User: The target is a Coat F domain-containing protein from Bacillaceae, possibly just one domain of it: MMALNNQMKELLDMATLTYLMAKRYEYVDPQKHMYYYQLHFQYVMQLEQQYMMMGGIGSPDQYNQYPIY

My starting antibody Fv is: VH: QVQLQQSGPRLVRPSQTLSLTCAISGDSISILLFFWSWIRQSPSRGLEWLGRTFYILKPLNKYAVSVESRITVNPDTSRNQFTLQLNSVTPEDTALYYCARMGIPGVSLDKEEYWGQGTLVTVSS VL: QSALTQPASVSGSPGQSITISCTGTSSDNGNLNYIHWYQQHPDKAPKVLLYEATKRPSGVSSRFSGSKSGNTASLTISGLQAEDQADYHCQSSGVGTPSVFGGGTKLTVL

The predicted pose of the binder on its target:
């Protein structure tokens, strides 16, 4: 399993934060909920693209201990 | 209106611990998702970012490499404040210290920053 | 980025445009570190002028604009005015990385 570089670690942190912010606004503010959910998927897609370009196998988010958690 | 009010000693002896507090009004550190930061400024070093805490389920902290062995930033959700502790101070730690609420880059919708009034701390015998 | 380089001082006459540079010592193309700009008048806390290289907070004049190319960000002040005389700081930040301030630039309005 490949180690994450600094750029992928930052993308993982951004994906995690935007997911938490999306959940924060679920049932509170539908526009913010959708905004953060869309942003979350944009970061996840960027992270997965970077991970695959480096020949990674498996999910990068499960390997790098969630720095935010 | 969001306000950050700083408190703490203005004179600290070398080798002691510098402790500062930033009290938050108009916001909640436990509900709102921002970086709660400490910055200092001196004529010789300019502005220096020292560290920040981010509270979601627990404190998540980052510190400047130059002080990471000596610094602790802690949220206190029950008092709606956050603190700076800098251990083993020397006269080179003499500076004007600020606390600030900052947006999370690439993440936060609300990027409005609020800065405390500043605390000039002198480290001298 | 471990350090941000700014010119120590710049000057300009009223009505002119000036540009202040902020250069990192290294960069990953497409990295997520964001450059922010602060204006600081004497005896005041810094005030954010631009965030994420080009974005202007509400209440900041359109005379202030920014750009980023590679590892260099630029702040441009058009229509220079006396009250623009201040210190200007750039800052890089990220979600999972330590933030860094540049050394600062003193702007003198002649």
């Amino acid at each position: 399993m490949m180690a994450l570089n600094n750029q992928m670690k930052e993308l993982l942190d951004m994906a995690t934060l935007t997911y938490l912010m999306a959940k924060r606004y679920e049932y509170v503010d539908p526009q913010k909920h959708m905004y953060y959910y869309q942003l979350h998927f944009q970061y996840v897609m960027q992270l997965e693209q970077q991970y695959m370009m480096m020949g990674g196998i498996g999910s990068p988010d499960q390997y790098n201990q969630y720095p935010i958690y | 209106q969001v306000q950050l009010q700083q408190s703490g000693p203005r004179l600290v002896r070398p080798s002691q611990t510098l402790s500062l507090t930033c009290a938050i009004s108009g916001d909640s550190i436990s509900i709102l998702l921002f970086f709660w930061s400490w910055i200092r400024q001196s004529p010789s070093r300019g502005l220096e970012w020292l560290g920040r805490t981010f509270y979601i389920l627990k404190p998540l902290n980052k510190y400047a490499v130059s002080v990471e062995s000596r610094i602790t930033v802690n949220p206190d959700t029950s008092r709606n404040q956050f603190t700076l502790q800098l251990n083993s101070v020397t006269p080179e730690d003499t500076a004007l210290y600020y606390c600030a609420r900052m947006g999370i880059p690439g993440v936060s919708l609300d990027k409005e920053e609020y800065w405390g009034q500043g605390t000039l701390v002198t480290v001298s015998s | 980025q471990s350090a941000l380089t700014q010119p120590a001082s710049v000057s300009g006459s009223p009505g002119q445009s000036i540009t202040i540079s902020c250069t990192g010592t290294s960069s990953d193309n497409g990295n997520l570190n964001y450059i922010h700009w602060y204006q600081q008048h004497p005896d005041k806390a810094p005030k954010v002028l631009l965030y994420e290289a080009t974005k202007r907070p509400s209440g900041v004049s359109s005379r202030f604009s920014g750009s980023k190319s590679g590892n260099t960000a630029s702040l441009t002040i058009s229509g220079l005015q006396a009250e623009d005389q201040a210190d200007y700081h750039c800052q890089s930040s990220g979600v999972g990385t330590p933030s860094v301030f540049g050394g600062g630039t003193k702007l003198t309005v002649l």

Where does it sit?

Expert: On a helical surface. VH covers target L17, T18, L20, M21 and Y35 and hydrogen-bonds to Y43, while VL gathers around target E10 and M14. Numbering is sequential along each chain, not by an antibody scheme. All structures and changes in binding here are computed, not measured.

User: With that as the template, what's the effect of VH K58→R / VL L32→P on binding?

Expert: Negative, by prediction. VH K58 has no stable contact, but VL L32 rests against target E10 and L11. Proline may spoil that packing or bend the loop, though the design has no reliable pose to show it.

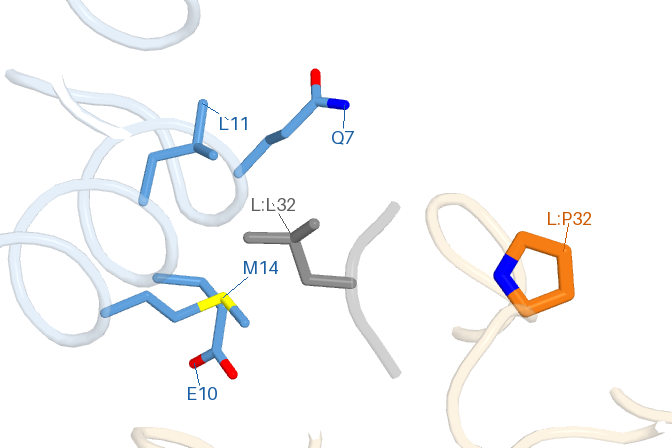
VL L32→P on the template's pose beside target Q7, E10, L11 and M14, with the old side chain gray, the new orange and target residues blue. These views use one predicted model apiece and draw its polar contacts as dashes; the discussion ignores those that don't recur across predictions.

User: Is it correct that VL N31→D / V95→I / T97→S outperforms the template?

Expert: No, it is predicted to underperform badly. VL N31 and T97 only graze the target, whereas V95 nestles against target D13, M14 and L17, its backbone hydrogen-bonding to E10. Isoleucine might crowd that spot, or aspartate repel target E10, but the new placement is uncertain.

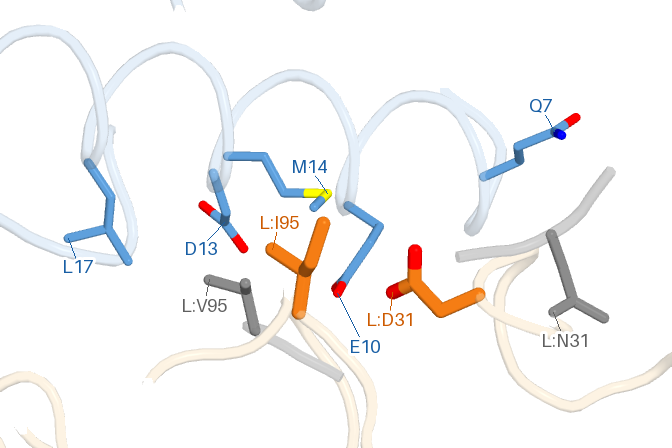
VL V95→I / N31→D on the template's pose, with target Q7, E10, D13, M14 and L17.

User: Is VH L32→E / K58→R likely to hurt the interaction?

Expert: No, it is expected to help, and this design becomes the template. VH position 32 makes no lasting contact before or after, and R58 merely brushes target P67, so the contacts don't explain the gain.

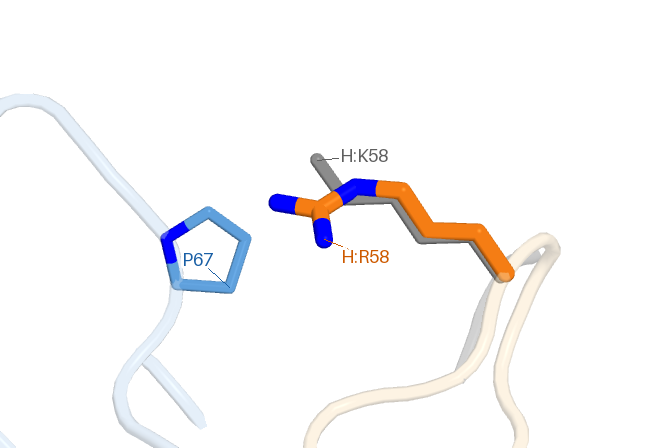
VH K58→R near target P67, with the old binder overlaid on the new pose.

User: What's the effect of VH L109→G / VL L32→P / VL G94→A?

Expert: Strongly negative in the prediction, with no dependable pose. In the template, VH L109 leans on target Y35, VL L32 covers target Q7, E10, L11 and M14, and VL G94 grazes E10. Losing both leucines plausibly strips away useful packing.

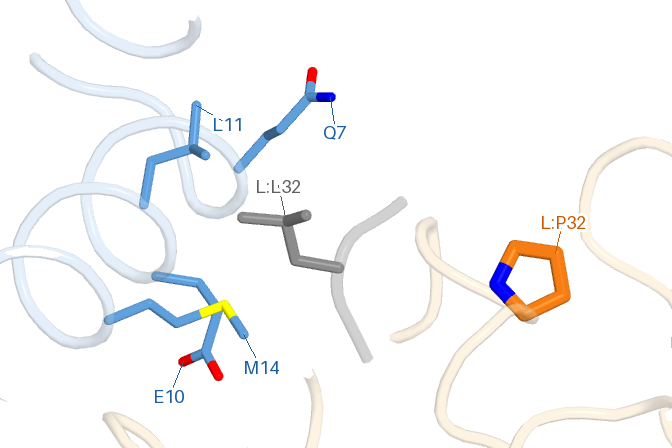
VL L32→P on the template's pose, with target Q7, E10, L11 and M14.

User: Does VH I31→L / G106→T / S108→R outperform the template?

Expert: No, its predicted binding is far worse. VH G106 hydrogen-bonds through its backbone to target Y43, while VH I31 skims target R24 and Y25, and VH S108 skims target Y36. Branched threonine or long arginine may fit poorly in CDR-H3, but no trustworthy pose emerges.

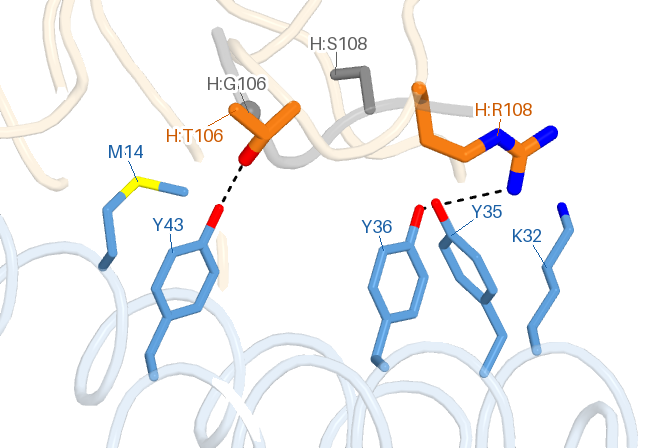
VH G106→T / S108→R with target M14, K32, Y35, Y36 and Y43.

User: Is VH I56→Q / V107→L likely to hurt?

Expert: Yes, severely, by prediction. VH I56 lies against target L20 and M21, and VH V107 against target T18, M21 and Y36. The new pose is unresolved; glutamine may be too polar for its patch, or leucine too large for valine's space.

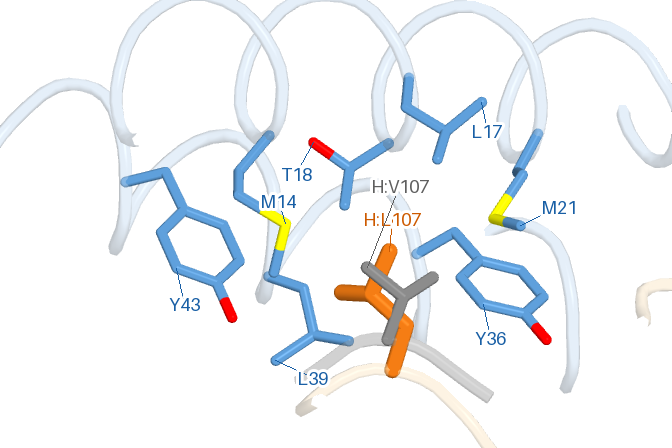
VH V107→L amid target residues including T18, M21 and Y36.

User: How does VH N61→F / VH S108→M / VL L32→S affect binding?

Expert: Very negatively, as modelled, and the Fv sits differently. VL position 32 trades its packing around target E10 for glancing contact with Q46 and Q49. VH position 61 shifts its light touch from target Y69 to E10, and VH position 108 leaves target Y36 to pack and hydrogen-bond with Q38. These contacts apparently cannot replace the original arrangement.

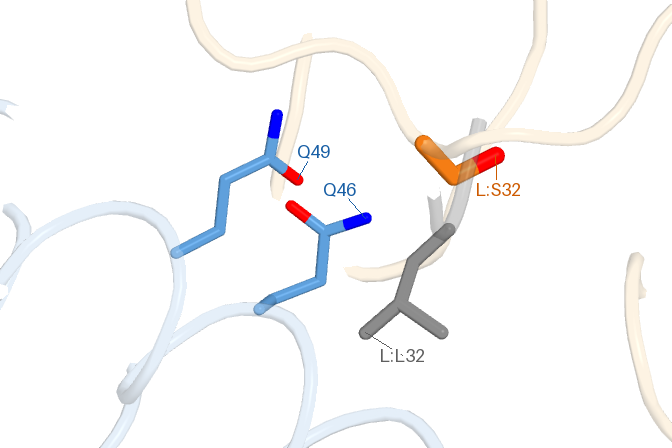
VL L32→S near target Q46 and Q49, with the old binder overlaid on the new pose.

User: Is it correct that VH L33→G / VH G106→N / VL G30→F outperforms the template?

Expert: Yes, it is predicted to, and it becomes the template. VH N106 hydrogen-bonds to target Y43, as glycine's backbone did. VH G33 gives up most of leucine's contact with target M21, R24 and Y25, and VH I104 eases off M21. However, VH I31 and E32 now hydrogen-bond to target Y25, and VH E32 forms a salt bridge with target K32, perhaps because glycine lets CDR-H1 resettle. VL position 30 still has no lasting contact. No single replacement can take the credit.

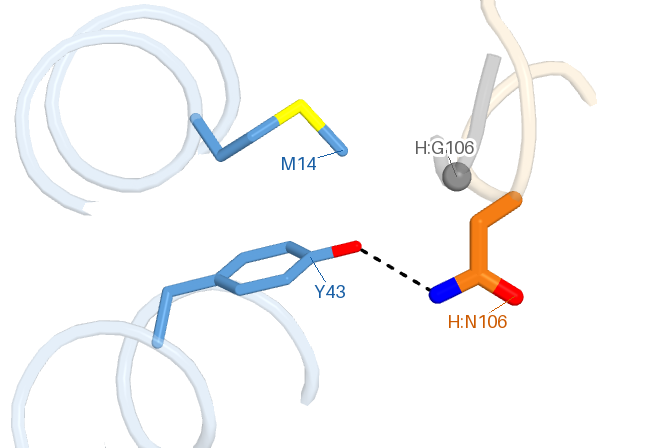
VH G106→N with target M14 and Y43.

User: Would VH I104→M / V107→G hurt the interaction?

Expert: Yes, a large loss is predicted, without a credible pose. VH I104 only brushes target L17 and M21, but VH V107 sits among target M14, T18, M21, Y36 and L39. Glycine probably leaves that largely hydrophobic pocket empty.

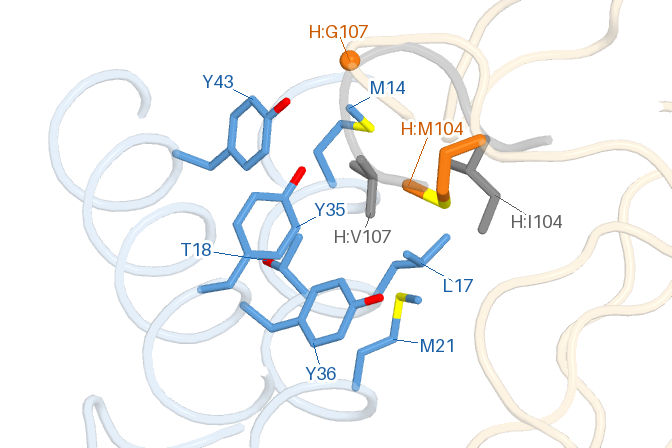
VH V107→G / I104→M on the template's pose, with target residues including L17, T18, M21 and Y36.

User: What's the effect of VH I31→Y / E32→F?

Expert: Strongly negative, as computed. Phenylalanine cannot reproduce glutamate's polar links to target Y25 and K32, and bulky tyrosine might disturb the backbone hydrogen bond from VH position 31 to target Y25. With the pose uncertain, both explanations are tentative.

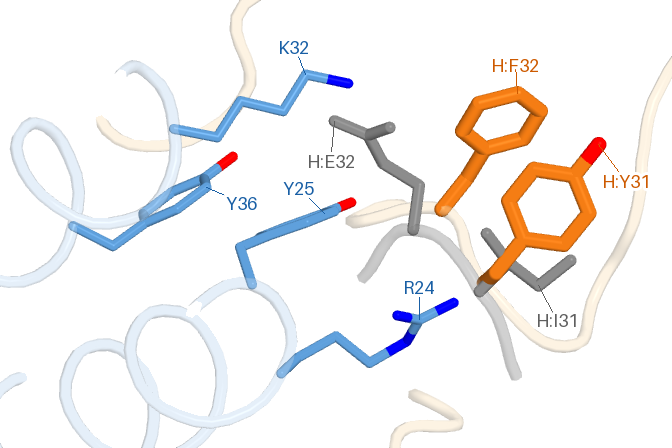
VH E32→F / I31→Y with target R24, Y25, K32 and Y36.

User: Does VH I31→A / VL N29→G outperform the template?

Expert: Yes, predicted binding improves, making this the template. The backbone hydrogen bond at VH position 31 moves from target Y25 to R24, while VL position 29 loses its bond to target N6. VH F54 gains packing against target L20, and VH N106 and V107 gain backbone bonds to target Y35 and Y36, respectively. The salt bridge to target K32 goes, as does VH V107's packing against target M14 and T18. The smaller residues may together let the loops reseat.

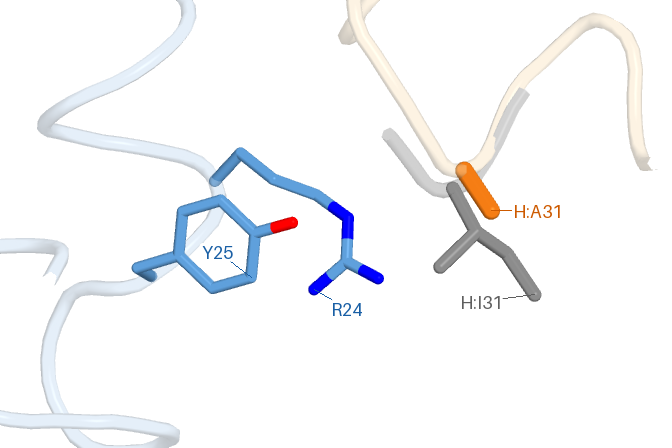
VH I31→A with target R24 and Y25.

User: Is VH I56→L / VH P105→V / VL V95→E likely to hurt?

Expert: Yes, it is expected to hurt greatly, and no clear pose remains. VH I56 fits against target L20, M21 and R24, while VH P105 grazes target M14. VL V95 lies among target E10, D13, M14 and L17, where glutamate would plausibly bury a negative charge beside acidic neighbors.

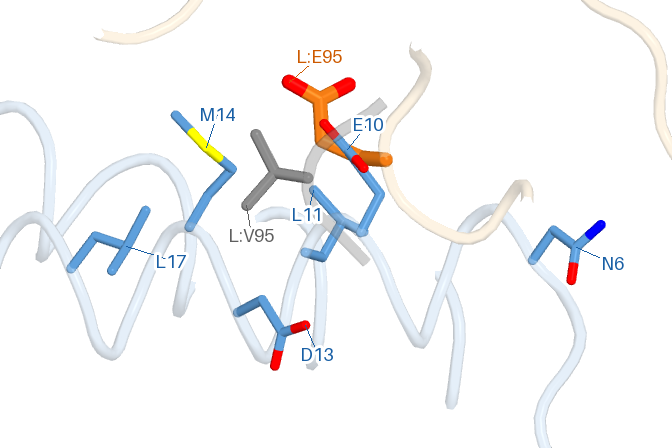
VL V95→E on the template's pose, with target residues including E10, D13, M14 and L17.

User: What does VH L57→F / L109→F do to binding?

Expert: The predicted effect is strongly negative. VH L57 meets target L20 and K23, and VH L109 meets target Y35. Both replacements stay hydrophobic, suggesting that size or shape matters, though the design cannot be placed reliably.

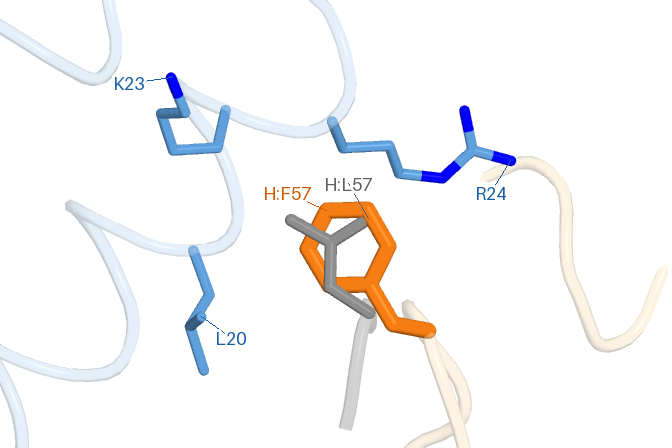
VH L57→F with target L20, K23 and R24.

User: Is it correct that VH F54→M / L57→D outperforms the template?

Expert: No, it falls far short in the prediction. VH F54 spans target L17, L20 and M21, but methionine keeps only L17. Aspartate loses leucine's hold on target L20 and K23, and VH R58 also leaves L20. Gains elsewhere, including the restored salt bridge to target K32, seem unable to offset the lost hydrophobic packing.

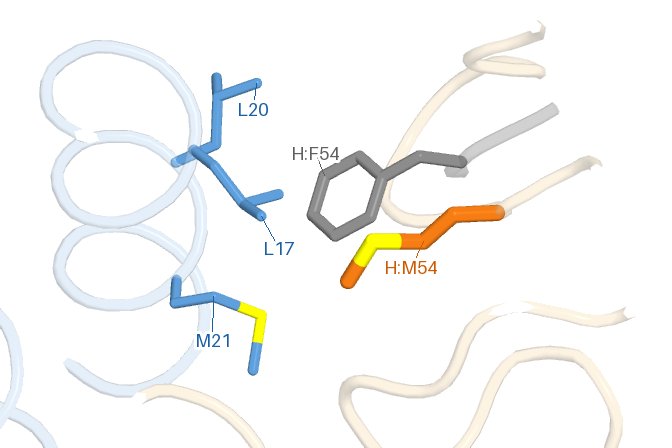
VH F54→M with target L17, L20 and M21.

User: Would VH F54→L / VH R58→K / VL L32→P hurt?

Expert: Yes, modelled binding drops sharply. Leucine at VH position 54 also keeps only target L17, lysine loses arginine's contact with target L20, and VH A31 loses its bond to target R24. VL position 32 now has no stable contact as either residue, so the VH replacements look likelier causes.

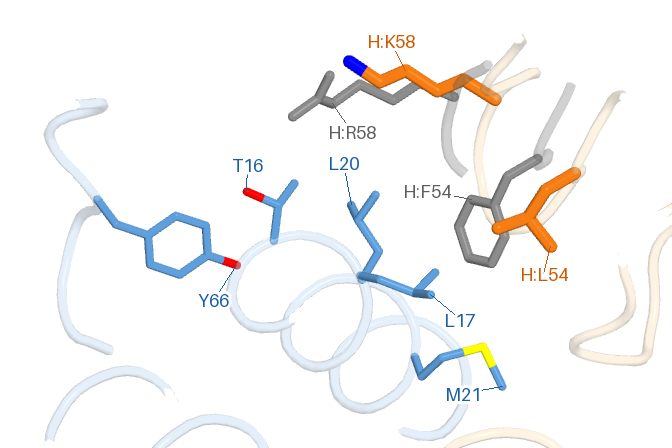
VH F54→L / R58→K with target T16, L17, L20, M21 and Y66.

User: Which design is best overall?

Expert: The one carrying VH I31→A / L32→E / L33→G / K58→R / G106→N and VL N29→G / G30→F. It is predicted to bind far better than the start, with a confidently modelled interface: VH: QVQLQQSGPRLVRPSQTLSLTCAISGDSISAEGFFWSWIRQSPSRGLEWLGRTFYILRPLNKYAVSVESRITVNPDTSRNQFTLQLNSVTPEDTALYYCARMGIPNVSLDKEEYWGQGTLVTVSS VL: QSALTQPASVSGSPGQSITISCTGTSSDGFNLNYIHWYQQHPDKAPKVLLYEATKRPSGVSSRFSGSKSGNTASLTISGLQAEDQADYHCQSSGVGTPSVFGGGTKLTVL

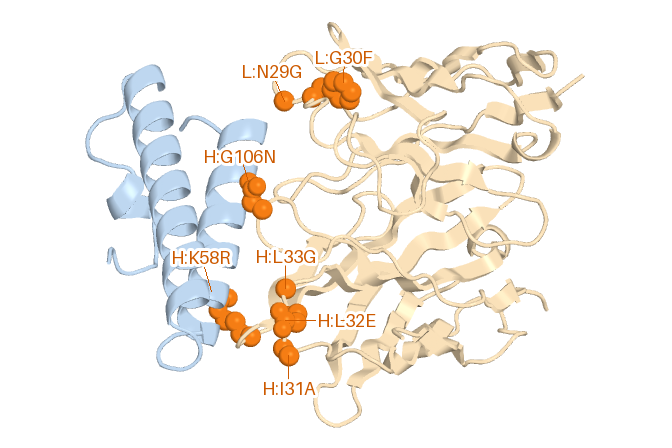
The final complex, with the target pale blue, the binder pale orange and side chains that differ from the start as orange spheres.

User: What does this target want from a binder?

Expert: The predictions favor hydrophobic cover over target L17, L20 and M21, from aromatic VH F54 and aliphatic I56, L57 and V107, supported by R58. They favor polar VH N106 at target Y43, VH L109 at target Y35, and compact VL V95 near target M14, with its backbone and VL G96's bonding to target E10. VH K62 pairs with target D13, and small VH A31 and G33 flank polar E32 near target R24 and Y25.

They disfavor acids at VH 57 or VL 95, glycine or larger residues at VH 107 and 109, aromatics at VH 31 and 32, and losing the ring at VH 54. Since every design combines replacements, these individual preferences remain inferences.